The starting design was a 63-residue minibinder directed at a DUF1643 domain-containing protein from Bacillus. All structures and binding effects described here were computed, and only experiments could confirm them.

Target sequence: MIRDAIIEGNHRYSLTRVWDITNENRALFIMLNPSTADEQQDDMTTKRCINFAKRWKCGSLEICNLFSYRTTYPKDLRKLPYPDIIGEKNRYYLEKAFKEATIVVVAWGKQGKLHKQSTHIHPLLKQWSHEHKKTIYCLGFLRNKEPRHPLYAPTETEIIDFFTNPPFDGGKLPCKIGKQ

Starting design: VRRLSIDPDSDDYFERLMEGILKLIRSGRLSPDRAEFYRRVVREYGKFVKDPELRRELKELLK

In silico complex, binder last:
């Protein structure tokens, strides 16, 4: 497996995993913030995302975040100044990853409300969805309307449209001729 | 800065990977960003290829 990470100081802008170079399909997960995973090791969240991406017939995974600041304690993001928790390159790497992805999944969990960040990114994601002609998916919604985190999604969870609720079609992905 | 790591699963993993990457880059079908990514893999790990002919082709790819 090829492992890559873009890390500058306390920020991780991107995490990439490639297990099949002949499969051009890539899943992008947009998460809350980076934790312990880097170019040498996977955390439990990363392992879960890889398993979902393999089910969706992808050959690679990329993880980007609402906040680029590395911490294992997402509530600590509340204490730090906003300029310190979103690195200046975060938007650049997020859009770049969005363009490269075959399937885009938002999954930052209930803490996406910190600093109203999920509200701030919402119109940008909608704009990119239209500009790049890509549906944005999620693993379901929490009570506070934030998208579910991958660790709390059942193994059989179907992706749903984040802005509307149609089934995933995939286009380039292997799929059965379906109903839904 | 980008940080790359490769986890081999067999003795011939690097040879198989580098041959696959060489074919992908030469196909001309990769996006510019993916082509750059795989060139970086070749730059950092191409030296671990034992086959002299493949190593020469990888060096030629990088100029």
């Amino acid at each position: 497996m090829i492992r890559d990470a873009i890390i500058e100081g306390n920020h991780r802008y991107s995490l990439t995993r490639v297990w099949d170079i002949t499969n051009e399909n890539r899943a992008l997960f947009i998460m809350l913030n980076p934790s312990t995973a880097d170019e040498q090791q996977d955390d439990m969240t990363t392992k879960r995302c890889i398993n979902f991406a393999k089910r969706w017939k992808c050959g690679s995974l990329e993880i980007c975040n609402l906040f680029s600041y590395r911490t294992t304690y997402p509530k600590d993001l509340r204490k730090l100044p906003y300029p310190d928790i979103i690195g200046e390159k975060n938007r650049y790497y997020l859009e770049k990853a969005f363009k490269e992805a075959t399937i885009v999944v938002v999954a930052w969990g209930k803490q996406g409300k910190l600093h109203k960040q999920s509200t701030h990114i919402h119109p940008l994601l909608k704009q990119w969805s239209h500009e790049h002609k890509k549906t944005i998916y999620c693993l379901g919604f929490l009570r506070n309307k934030e998208p579910r985190h991958p660790l709390y999604a059942p193994t059989e969870t179907e992706i749903i449209d984040f802005f509307t609720n149609p089934p995933f079609d995939g286009g380039k992905l292997p799929c059965k001729i379906g109903k839904q | 800065v980008r940080r790359l790591s490769i986890d081999p699963d067999s003795d011939d993993y690097f040879e198989r990977l580098m041959e696959g990457i060489l074919k992908l880059i030469r196909s001309g079908r990769l996006s510019p960003d993916r082509a750059e990514f795989y060139r970086r893999v070749v730059r950092e790990y191409g030296k671990f290829v034992k086959d002299p002919e493949l190593r020469r082709e990888l060096k030629e790819l990088l100029k």

The binder's first strand lay against the target's N-terminal strand, with Val1, Arg3, Ser5 and Asp7 forming backbone hydrogen bonds to target Ile7, Ala5, Arg3 and Met1, respectively. Two binder helices covered a hydrophobic patch formed by target Ile2, Val18 and Ile21. Binder Ser31, Asp33 and Arg34 met a charged region around Lys96 and Glu100 on a target helix. This design served as the first lead.

## Mutant 1: position 6

Changing isoleucine 6 to valine sharply diminished predicted affinity relative to the starting design. Ile6, on the binder's strand, had rested against target Ile2, whereas the mutant could not be placed reliably on the target. Valine is one carbon shorter and may have filled this hydrophobic space less well, although that alone hardly explains so large an effect. The edit was dropped.

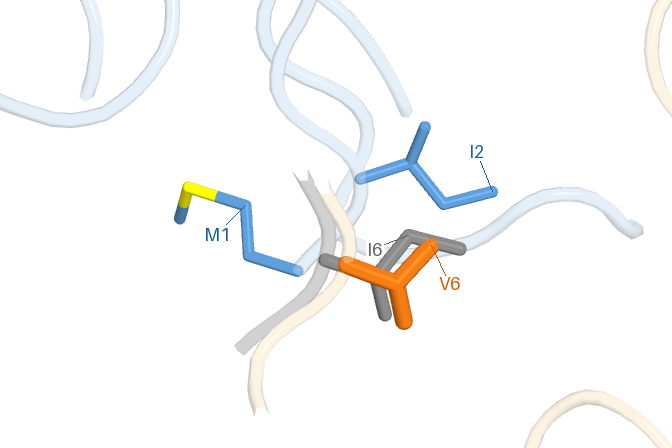
Isoleucine 6 to valine beside target Met1 and Ile2, with the old side chain in gray, the new one in orange and target residues in blue. Throughout, dashed lines are the polar contacts of just the one model drawn; a bond that most other predictions lack is treated as absent in the text.

## Mutant 2: position 31

For serine 31 to alanine, the computed verdict was an impaired binder. Ser31, in the loop before the binder's second helix, had formed a hydrogen bond with target Glu100. Alanine lacks the necessary hydroxyl, and the mutant's position on the target was uncertain. This suggested that the polar contact helped secure the loop, and serine was kept.

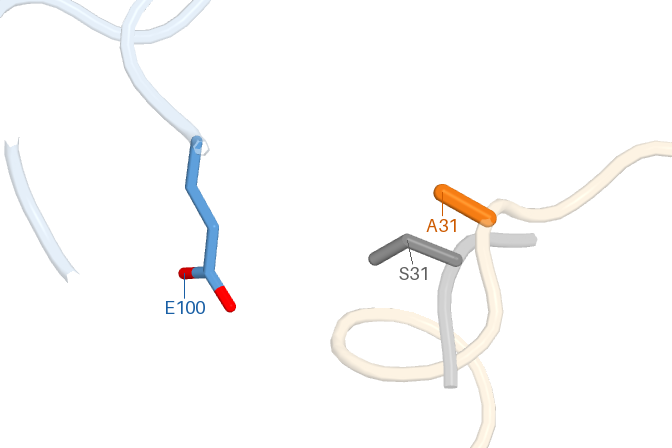
Serine 31 to alanine, shown with target Glu100.

## Mutant 3: position 41

The valine 41 to phenylalanine mutant, modelled with the target, appeared to be a much weaker binder. Val41, in the binder's second helix, had contacted target Ile2, but no dependable binding arrangement emerged with phenylalanine. The ring probably needed more room than this site offered, despite being suitably hydrophobic. The current lead was unchanged.

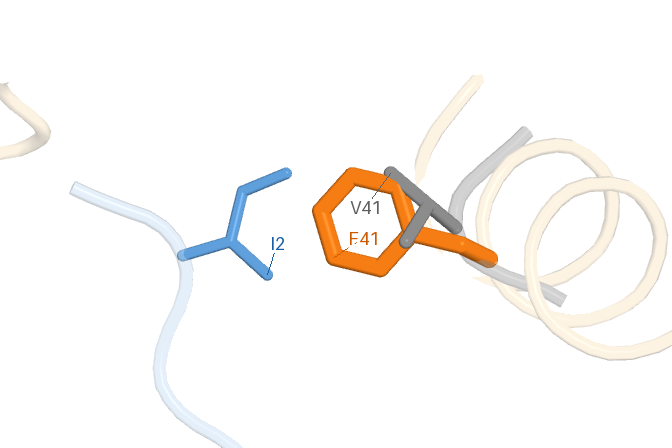
Valine 41 to phenylalanine near target Ile2, with the mutant overlaid on the earlier design's pose.

## Mutant 4: position 20

With glycine 20 changed to glutamine, predicted affinity improved over the current lead. Gly20, in the binder's first helix, had only grazed target Ile21. Glutamine reached both Ile21 and Thr22, and binder Val1 gained a backbone hydrogen bond to target Glu8. The added side chain likely filled a gap at the edge of the hydrophobic patch, and glutamine also favors a helix more than glycine does. This mutant became the current lead.

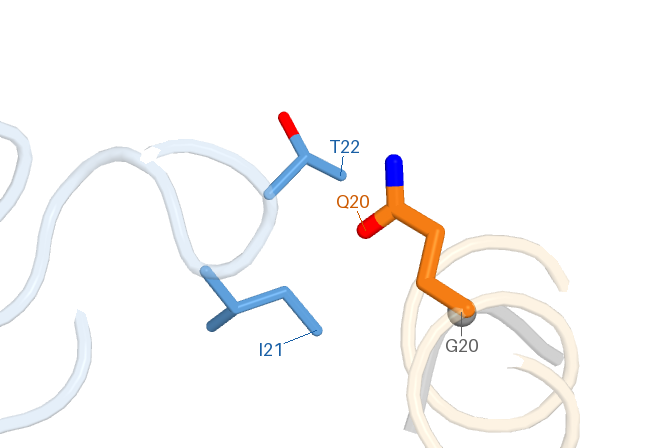
Glycine 20 to glutamine, shown with target Ile21 and Thr22.

## Mutant 5: positions 2, 31 and 33

The next mutant combined arginine 2 to histidine, serine 31 to threonine and aspartate 33 to threonine, and the calculations indicated an improved binder. On the binder's strand, Arg2 had formed a salt bridge with target Asp4 but lay near the like charge of target Lys96. His2 hydrogen-bonded to Asp4 and stayed against target Ile6 without that repulsion.

Binder Thr31 preserved the hydrogen bond to target Glu100 and added close packing with it. In the second helix, Thr33 touched both Lys96 and Glu100, where Asp33 had placed a negative charge near the glutamate. Binder Arg34 and Phe37 also gained contact with target Arg26 and Val18, respectively. Relief of charge repulsion was a plausible explanation, but no single edit could be credited. All three were carried forward.

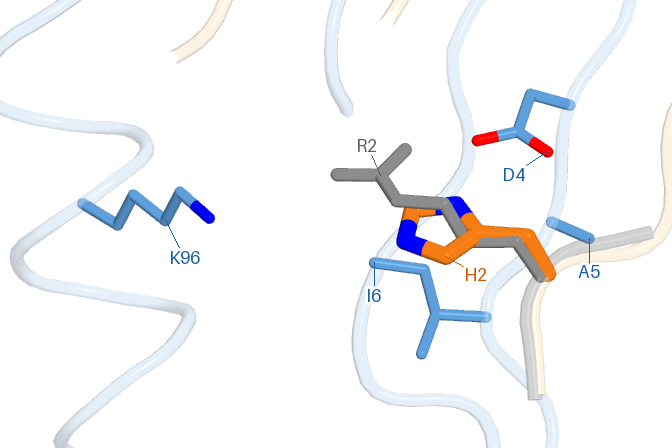
Arginine 2 to histidine, shown with target Asp4, Ala5, Ile6 and Lys96.

## Mutant 6: positions 1, 5 and 17

A mutant carrying valine 1 to alanine, serine 5 to asparagine and leucine 17 to arginine seemed a far weaker binder in the model. Binder Val1 and Ser5 had paired with the target strand, and Ser5 had also hydrogen-bonded to the backbone of target Glu39. Leu17, in the first helix, had covered target Ile2 and Ile21. The mutant found no well-defined placement. A charge on that hydrophobic patch was a likely liability, though the other edits may have contributed. None was kept.

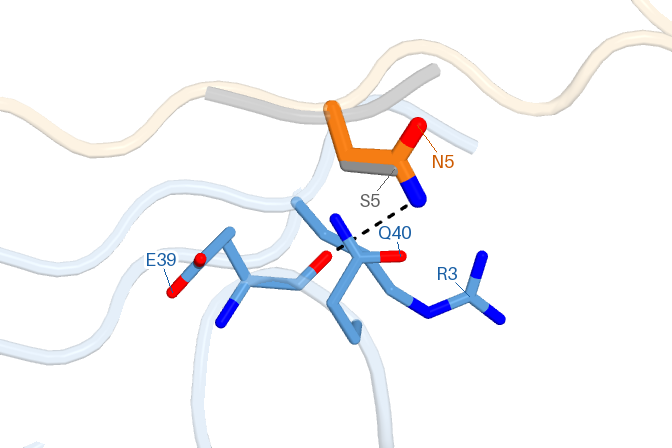
Serine 5 to asparagine, shown with target Arg3, Glu39 and Gln40.

## Mutant 7: positions 2, 4 and 20

After the edits histidine 2 to arginine, leucine 4 to isoleucine and glutamine 20 to serine, predicted affinity fell below that of the current lead. Binder Arg2 lost the histidine's hydrogen bond to target Asp4 and only brushed target Ala5, Ile6 and Tyr93. Binder Ile4 and Ser20 maintained their predecessors' contacts with target Asp4 and Ile21.

Elsewhere, binder Arg3 gained a salt bridge to target Glu39, but binder Ser5 and Ile6 lost their packing against target Glu39 and Ile2. The strand appeared to fit less snugly, consistent with a preference for histidine at position 2 but not proof of it. The edits were discarded.

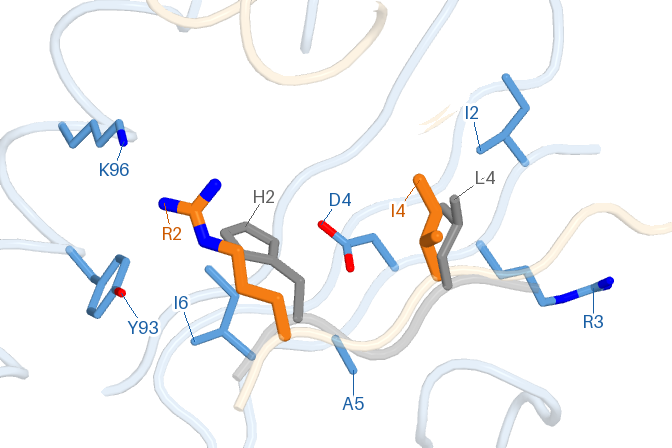
Histidine 2 to arginine and leucine 4 to isoleucine, shown with target residues Ile2 through Ile6, Tyr93 and Lys96.

## Mutant 8: positions 3, 7 and 21

For arginine 3 to leucine, aspartate 7 to phenylalanine and isoleucine 21 to tyrosine together, the modelled verdict was a severely impaired binder. Binder Arg3 had lain against target Ile7 and Glu39, and binder Asp7, just past the strand, had formed a salt bridge with target Arg3. The binder's own Ile21, in the first helix, had lightly touched target Ile21. The mutant's binding mode was unresolved. Loss of the salt bridge or crowding by the new rings could have been responsible, and the current lead stood.

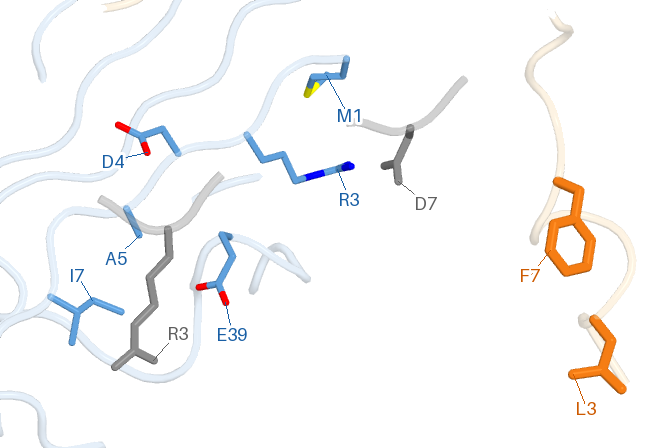
Arginine 3 to leucine and aspartate 7 to phenylalanine, overlaid on the earlier pose near target Met1, Arg3, Ala5, Ile7 and Glu39.

## Mutant 9: positions 2, 5 and 33

The mutant with histidine 2 to tyrosine, serine 5 to tyrosine and threonine 33 to glutamate was modelled as a much weaker binder. Binder His2 and Ser5 had hydrogen-bonded to target Asp4 and the Glu39 backbone, while Thr33 had nestled against target Lys96 and Glu100. No trustworthy complex was obtained. The tyrosines may have crowded the paired strands, and Glu33 would have returned a negative charge to the vicinity of Glu100. These edits were not retained.

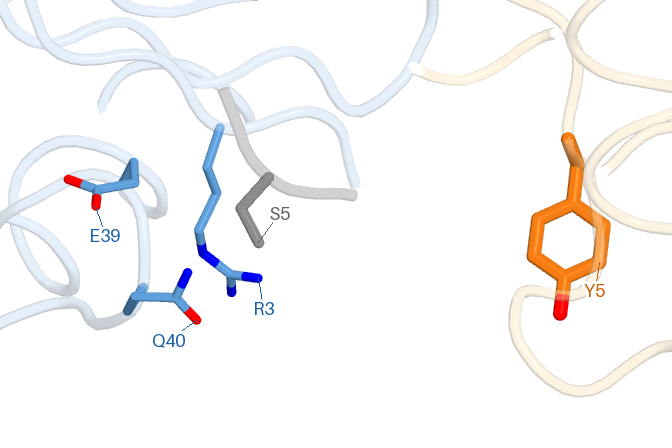
Serine 5 to tyrosine, overlaid on the earlier pose beside target Arg3, Glu39 and Gln40.

## Mutant 10: positions 9 and 19

Changing aspartate 9 to serine and glutamate 19 to serine raised predicted affinity over the current lead. Neither the loop position 9 nor the first-helix position 19 made stable contact with the target, before or after. Binder Asp7 gained packing with target Met1 and Arg3, while binder Ile6 and Arg34 lost theirs with target Ile2 and Arg26. These shifts did not clearly explain the result, and removing two negative charges may have acted indirectly. Both edits entered the current lead.

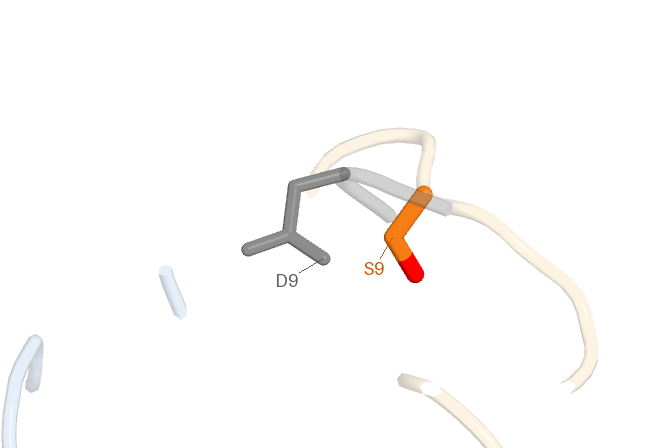
Aspartate 9 to serine, with no target residue near enough to be drawn.

## Mutant 11: positions 1 and 3

Valine 1 to tyrosine with arginine 3 to histidine was computed to give an impaired binder. Both binder positions kept their backbone hydrogen bonds, and His3 still touched target Ile7 and Glu39 while avoiding the arginine's proximity to the positive charge of target Arg70. However, Tyr1 lacked the valine's contact with target Glu8, and binder Asp7 lost its packing with target Met1.

Binder Tyr13 gained a hydrogen bond to the Met1 backbone, and binder Arg40 a salt bridge to target Asp4. These apparently did not offset looser packing at the strand's ends, and the pair was set aside.

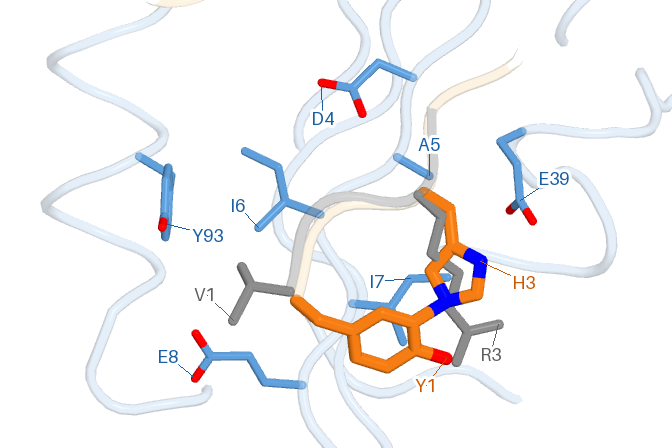
Valine 1 to tyrosine and arginine 3 to histidine, shown with target residues Asp4 through Glu8, Glu39 and Tyr93.

## Mutant 12: positions 17, 21 and 41

In the model, the mutant combining leucine 17 to glutamine, isoleucine 21 to arginine and valine 41 to threonine appeared to bind far more weakly. Binder Leu17 had covered target Ile2 and Ile21, with lighter contact from binder Ile21 to both and from Val41 to Ile2. The mutant could not be docked with any certainty. Making these helical positions polar probably spoiled the match to the hydrophobic patch and may have disturbed the binder's own core. The current lead was kept.

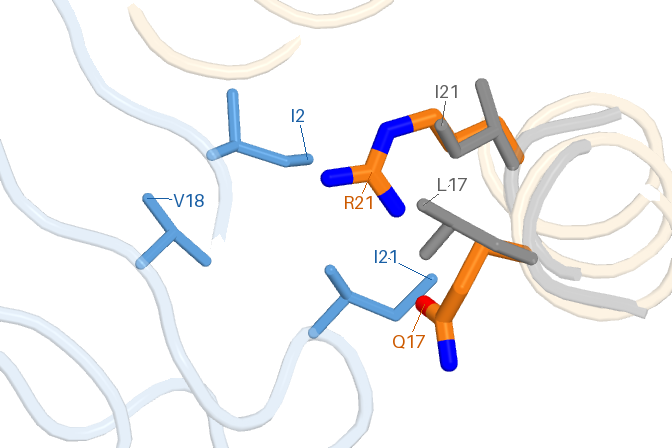
Leucine 17 to glutamine and isoleucine 21 to arginine, overlaid on the earlier pose near target Ile2, Val18 and Ile21.

## Mutant 13: positions 3, 34 and 40

With arginine 3 to lysine, arginine 34 to asparagine and arginine 40 to leucine, predicted affinity dropped steeply. Binder Arg3 had lain against target Ile7 and Glu39, and Arg40 had only skimmed target Asp4. Arg34, in the second helix, had formed a salt bridge with target Glu100 and hydrogen bonds to the backbones of target Glu24 and Glu100. The mutant's placement was unreliable. Short, neutral asparagine was unlikely to reproduce that network, though its effect was not isolated. All three arginines stayed.

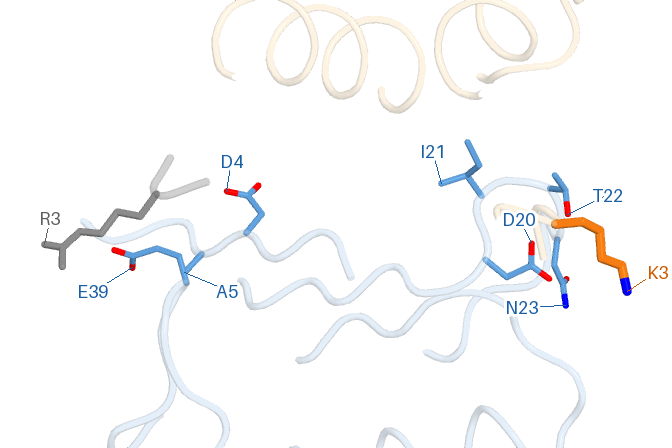
Arginine 3 to lysine, overlaid on the earlier pose with target Asp4, Ala5, Asp20 through Asn23 and Glu39.

## Mutant 14: positions 17 and 31

For leucine 17 to isoleucine with threonine 31 to serine, the predicted verdict was an impaired binder. Binder Ile17 still reached target Ile21 but no longer target Ile2. Ser31 kept the hydrogen bond to target Glu100 without the threonine's packing. Against target Ile21, binder Ile21 gained contact as Gln20 lost it. Even these conservative edits seemed to loosen the fit, and neither was adopted.

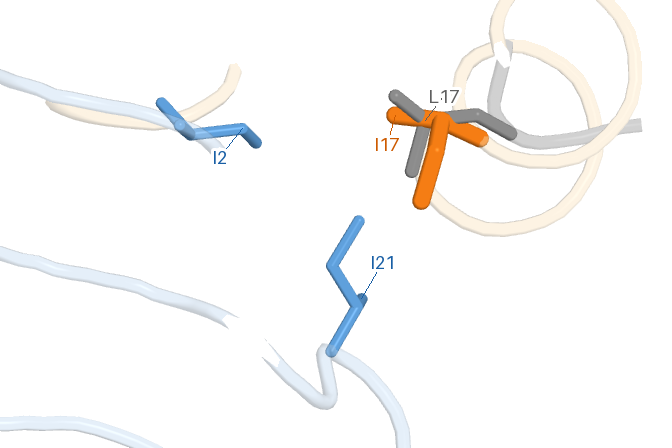
Leucine 17 to isoleucine, shown with target Ile2 and Ile21.

## Mutant 15: positions 2 and 33

The mutant pairing histidine 2 to tyrosine with threonine 33 to lysine was seemingly a much weaker binder when modelled. Binder His2 had engaged target Asp4 and Ile6, and Thr33 had touched target Lys96 and Glu100. No credible binding geometry was found. Lys33 may have been repelled by Lys96, but this mutant shared Tyr2 with mutant 9, so the tyrosine could have accounted for both results. The edits were dropped.

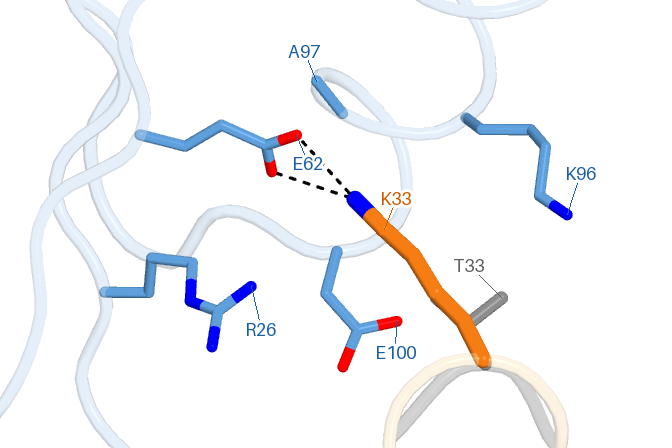
Threonine 33 to lysine, shown with target Arg26, Glu62, Lys96, Ala97 and Glu100.

## The final design and the target's preferences

Mutant 10 was the best design overall, with a confidently modelled interface and far better predicted binding than the start. It carried His2, Ser9, Ser19, Gln20, Thr31 and Thr33 as its edits.

Final design: VHRLSIDPSSDDYFERLMSQILKLIRSGRLTPTRAEFYRRVVREYGKFVKDPELRRELKELLK

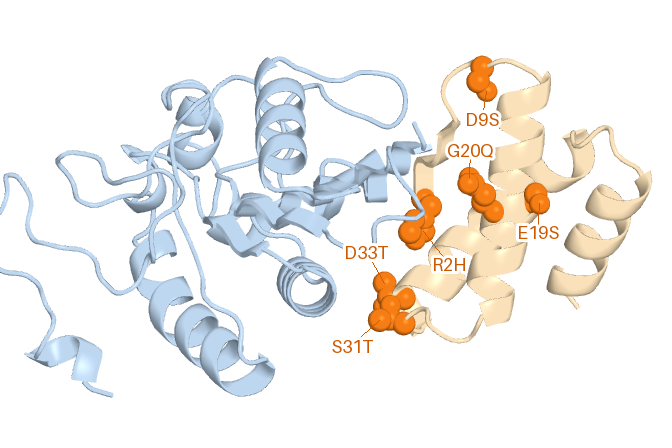
The whole final complex, with the target in pale blue, the binder in pale orange and side chains that differ from the start as orange spheres.

The predictions favored a binder strand paired with the target's N-terminal strand through positions 1, 3, 5 and 7. The preferred side chains were Val1, His2 toward target Asp4, Arg3, a small Ser5, Ile6, and Asp7 opposite target Arg3. Over target Ile2, Val18 and Ile21, the models favored hydrophobic cover from binder Leu17, Leu24, Phe37 and Tyr38, with Gln20 at the rim. Near target Lys96 and Glu100, they favored a hydroxyl at binder position 31, a compact neutral residue at 33 and the long, positive Arg34. Serines at 9 and 19 were favored as a pair, for unclear reasons.

The computed results argued against shortening binder Ile6, removing the hydroxyl at 31 or placing phenylalanine at 41. Less directly, because the edits came in groups, they argued against large aromatic residues along the binder's strand, polar replacements for the residues covering the hydrophobic patch, and either charge at position 33.